User: The target is phytanoyl-CoA dioxygenase from Alteromonas: MFSENGYQIVENFATKEDIVNLRLAVSKLHHSGRSGGVRNIEKKSQVINAFANSEKVLKLVASHIGGEPRLARAIYFNKTENQNWMVAWHQDKTTAVSKRIACAGWLNWSIKDGVNHAQPPAEVFSKMLTVRLHLDATNQSNGCLRVIPKSHLLGVLPQEDVVCRSSTQQSHYCVGNSGDLLIMHPLLIHASSKASTPNTRRIIHMEYSSYELPESAEWA

The starting nanobody, numbered sequentially along its chain, is: QVQLQESGGGLVQAGGSLRLSCAASGSISDFNSVGWYRQAPGKQRELVAHSLLSDYIGYADSVKGRFTISRDNAKNTVYLQMNSLKPEDTAVYYCNARRARGGIIYSSYWGQGTQVTVSS

Model: All structures and binding changes here come from a model's predictions for each variant, not from measurements.

User: What does G102->S do in the binder's CDR3?

Model: It is predicted to be very harmful. The glycine backbone hydrogen-bonds to target D92, R132 and H190, whereas the serine mutant cannot be placed reliably. The loop may need glycine's small size or flexibility here.

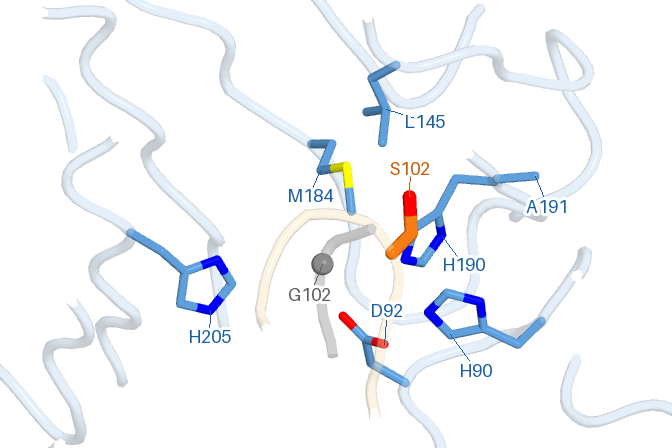
G102->S is overlaid on the template's pose near target D92 and H190, with the old side chain gray, the new orange and target residues blue. Only one of the repeated predictions is pictured each time, with dashes for its possible hydrogen bonds; the text follows the consensus of the predictions, so the two can differ.

User: And I105->L, further along that loop?

Model: This too is predicted to be very harmful. Binder I105 rests against target W85 and V87 and bonds backbone to backbone with target G37. Leucine leaves the pose uncertain despite being similarly hydrophobic, suggesting that shape matters.

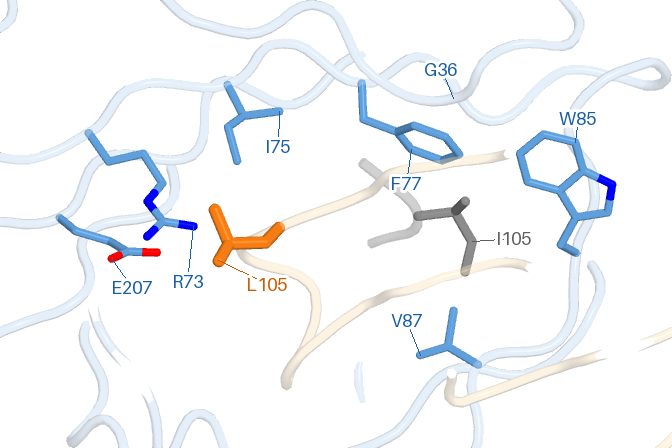
I105->L is laid onto the template's pose beside target W85 and V87.

User: What about R99->N/G102->N in CDR3?

Model: The prediction is strongly harmful, with no dependable pose. In the template, binder R99 touches the similarly charged target K112. Any relief of repulsion may be outweighed by losing glycine 102, though the effects cannot be separated.

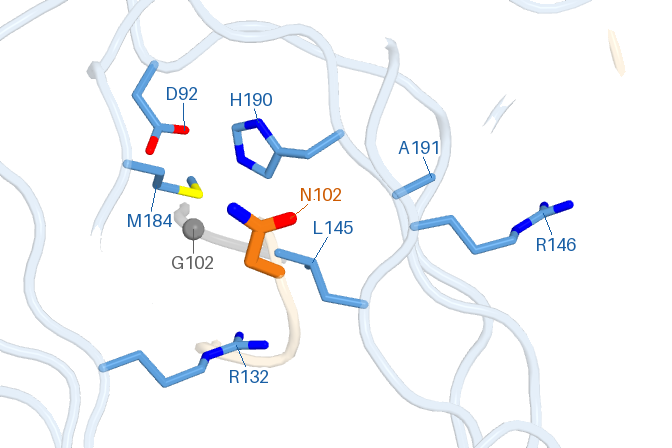
G102->N is superimposed on the template's pose near target D92, R132 and H190.

User: How does the CDR3 pair I105->L/S108->Y fare?

Model: It is expected to be very harmful. Binder S108 hydrogen-bonds to the backbone of target R34 and S35 and touches target W85; the mutant's contacts are uncertain. I105->L is damaging alone, so this says little about tyrosine.

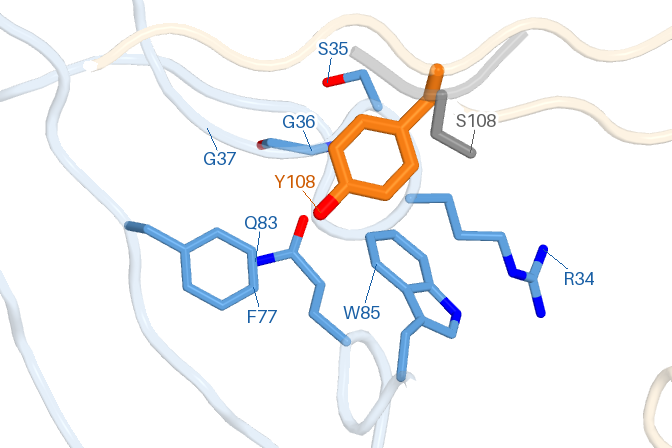
S108->Y is overlaid on the template's pose by target R34, S35 and W85.

User: What happens with Y56->Q in CDR2?

Model: That edit is predicted to be helpful, and the mutant becomes the template. Tyrosine lies against target M86, while the smaller, polar glutamine only grazes it. These contacts do not explain the gain.

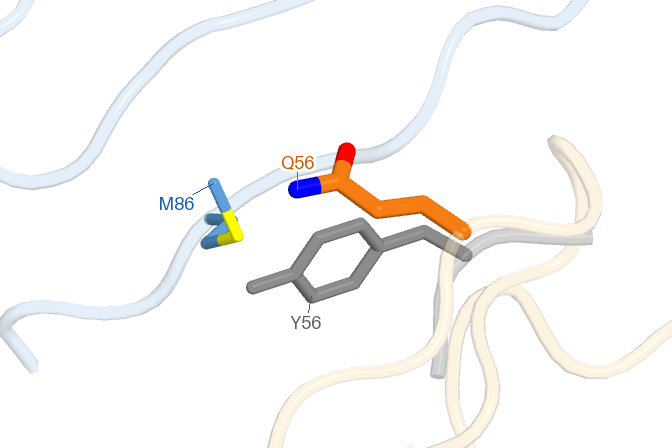
Y56->Q is shown beside target M86.

User: And L52->I/I104->R, in CDR2 and CDR3?

Model: Together they are predicted to be very harmful. Binder L52 contacts target M86, and binder I104 nestles against target I75, F77 and H205. The mutant has no trustworthy placement. Burying a charge in that largely nonpolar patch is a plausible cause, but neither edit is isolated.

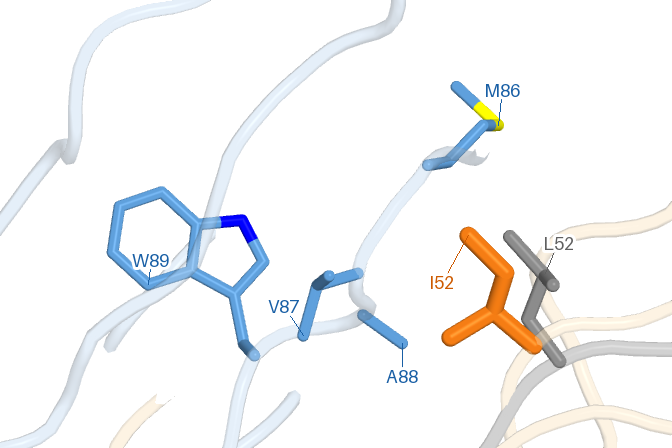
L52->I is laid onto the template's pose near target M86 and A88.

User: What of S54->G/Y106->T, in the same two loops?

Model: The pair is predicted to be helpful, and both edits join the template. Binder S54 brushes target A88, W89, Q159 and V163; glycine brushes only the last two. Threonine keeps tyrosine's backbone bond to target G37 and its contact with target I75. Elsewhere, binder R45 and W110 gain packing against target R34, and binder Q56 against target V163, while binder Y109 loses its packing with target D113. The binder may settle differently, though this mutant alone cannot show which edit is responsible.

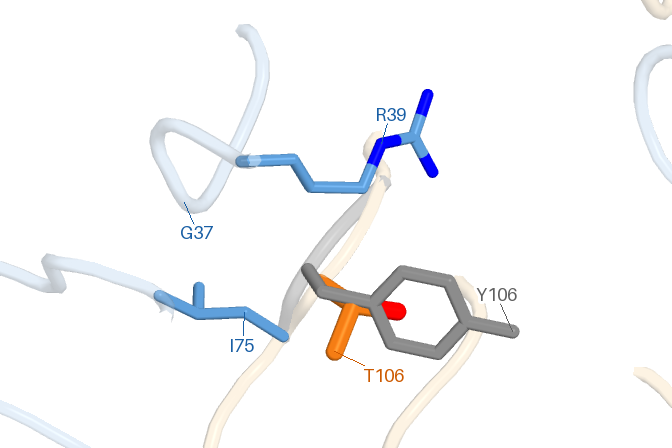
Y106->T is shown with target G37, R39 and I75.

User: How about N32->I in CDR1?

Model: It is predicted to be harmful. Isoleucine still touches target V87 and A88 and adds H90, but cannot make asparagine's hydrogen bond to the A88 backbone. Binder T106 also loses its bond to target G37. The extra nonpolar contact apparently does not repay these losses.

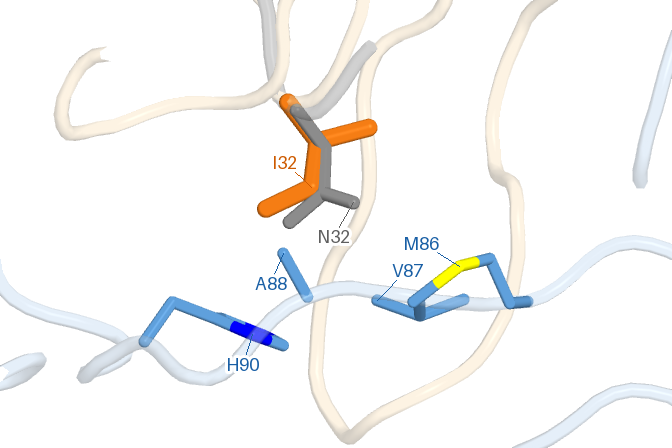
N32->I is shown among target V87, A88 and H90.

User: What does the reversal T106->Y do?

Model: It is predicted to be harmless, with about the same binding, so the template keeps threonine. Tyrosine preserves the contacts with target G37 and I75 and adds packing against R39. This suggests that the earlier pair's gain owes more to S54->G.

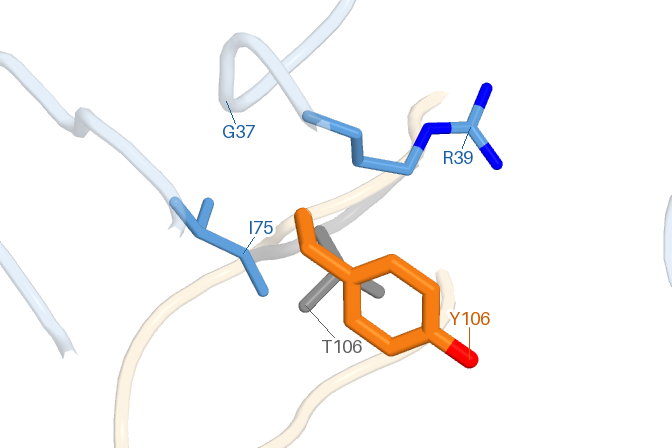
T106->Y is shown beside target G37, R39 and I75.

User: And G103->W in CDR3?

Model: A very harmful effect is predicted. The glycine backbone hydrogen-bonds to target H190 and S192, and with tryptophan no reliable arrangement emerges. Such a close approach probably leaves no room for a bulky ring system.

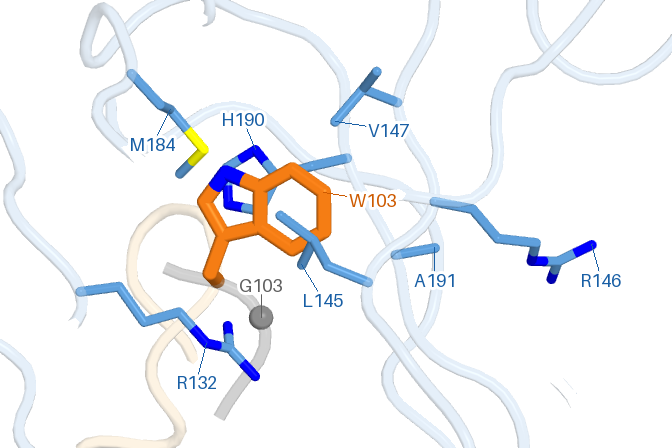
G103->W is superimposed on the template's pose near target R132, M184 and H190.

User: What about S107->K, also in CDR3?

Model: Lysine is predicted to be very harmful. Serine hydrogen-bonds to target R39, so the edit would put a long, positive side chain beside another positive charge. Repulsion or crowding is plausible, though the mutant's pose is unresolved.

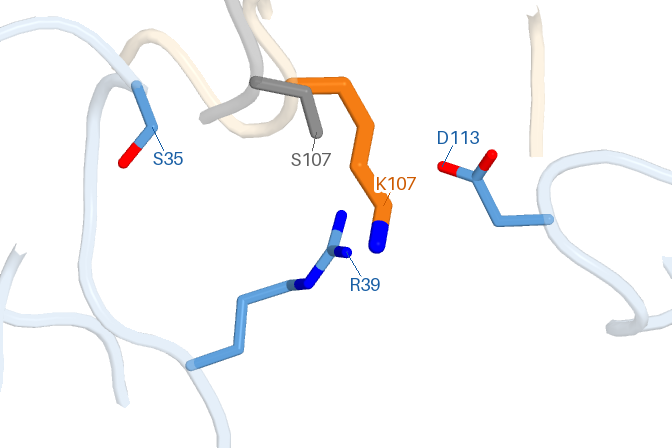
S107->K is overlaid on the template's pose by target S35, R39 and D113.

User: How does R101->M/T106->S fare in that loop?

Model: This mutant is predicted to be harmful. Binder R101 forms a salt bridge with target E207, hydrogen-bonds to the target T94 backbone and touches D92 and R73. Methionine only lies against target R73 and I75. Binder S106 trades contact with target I75 for a hydrogen bond to R39, and the salt bridge from binder D30 to target K112 disappears. Losing arginine's polar contacts is a likely cause, but serine may contribute.

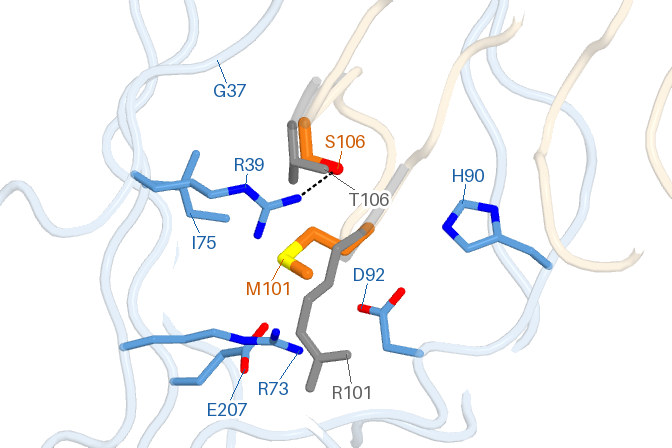
R101->M/T106->S is shown with target R39, R73, I75 and E207.

User: And G54->N/T106->N, in CDR2 and CDR3?

Model: The combination is expected to be very harmful. In the template, binder G54 skims target Q159 and V163, and binder T106 meets target G37 and I75. The mutant cannot be positioned with confidence, so contacts do not reveal which asparagine matters.

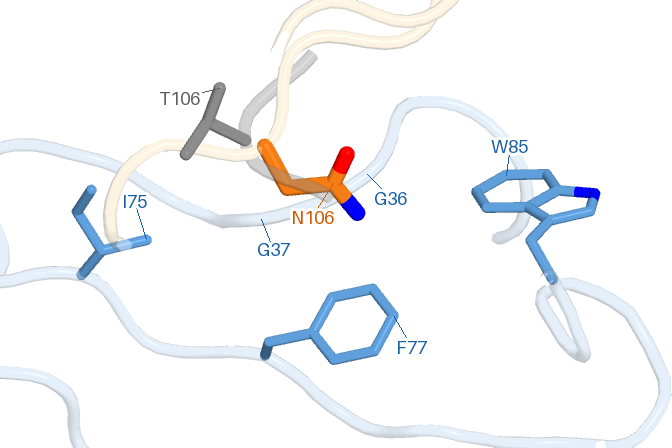
T106->N is laid onto the template's pose near target G37 and I75.

User: What does S108->H do in CDR3?

Model: It is predicted to be harmless but no real gain, so the template stays. Histidine keeps the bond to the target R34 backbone and adds packing there, while binder Y37 gains a hydrogen bond to target W85. However, backbone bonds to target S35 and G37 are lost, perhaps cancelling those gains.

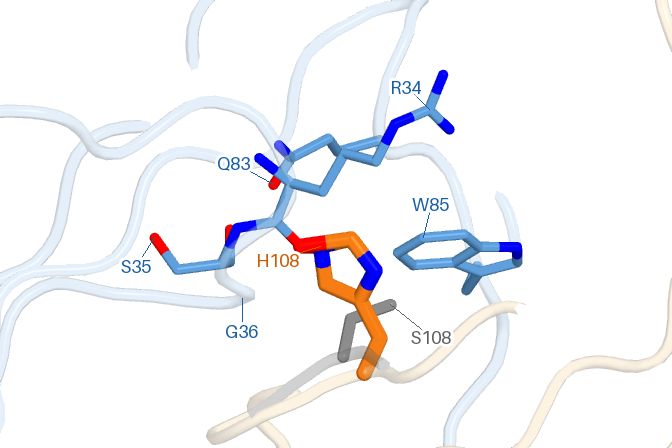
S108->H is shown beside target R34, S35 and W85.

User: How about I104->Y, in the middle of CDR3?

Model: The prediction is very harmful. Tyrosine keeps contact with target F77 but leaves I75 and H205, instead touching target I203 and hydrogen-bonding to R132 and R201. Binder I105 loses its backbone bond to target G37. The larger, more polar side chain seems to disturb the loop's fit despite its new bonds.

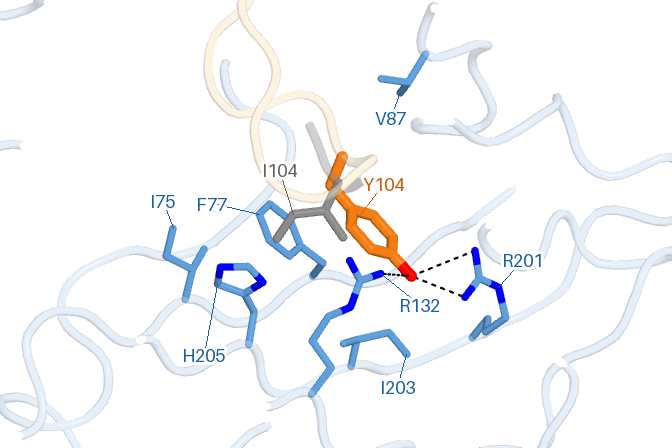
I104->Y is shown among target I75, F77, R132, R201 and H205.

User: And L53->Y/G102->T, in CDR2 and CDR3?

Model: These edits are predicted to be very harmful. Binder L53 leans on target Q159 in the template, but the mutant's placement is too uncertain to read. The result fits a need for glycine at 102 and leaves tyrosine's own effect unknown.

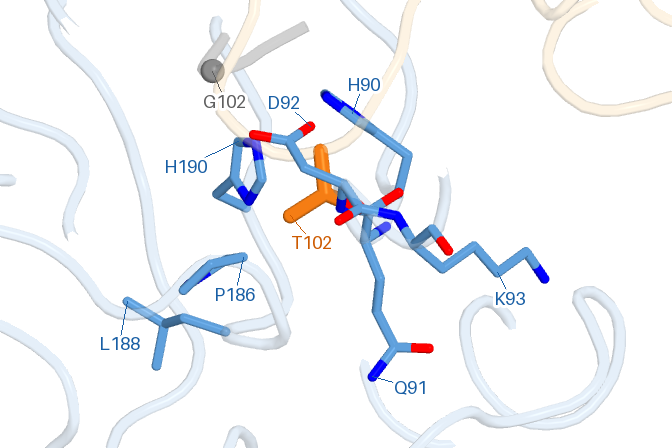
G102->T is overlaid on the template's pose near target H90, D92 and H190.

User: Which design comes out best overall?

Model: The template carrying S54->G/Y56->Q/Y106->T, which has a confidently modelled interface and is predicted to bind far better than the start: QVQLQESGGGLVQAGGSLRLSCAASGSISDFNSVGWYRQAPGKQRELVAHSLLGDQIGYADSVKGRFTISRDNAKNTVYLQMNSLKPEDTAVYYCNARRARGGIITSSYWGQGTQVTVSS

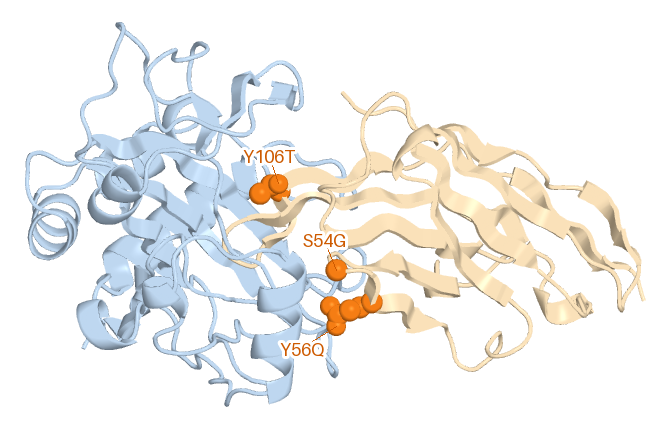
The final complex shows the target in pale blue and the binder in pale orange, with side chains that differ from the start as orange spheres.

User: What does this target want from a binder?

Model: The predictions favor a closely fitted CDR3. That means glycines at binder 102 and 103 for backbone bonds around target H190, and isoleucines at 104 and 105 against target I75, F77, W85 and V87. They also favor serine at binder 107 facing target R39, probably arginine at 101 facing target E207, and, in CDR1, asparagine at 32 bonding to target A88.

The predicted room for improvement lies mainly in CDR2, with glutamine at binder 56 and probably glycine at 54. Binder 106 accepts threonine or tyrosine, and 108 serine or histidine. The predictions disfavor adding side chains to the two CDR3 glycines, reshaping or enlarging the isoleucines, placing positive charge beside target R39, and trading polar anchors for nonpolar contact.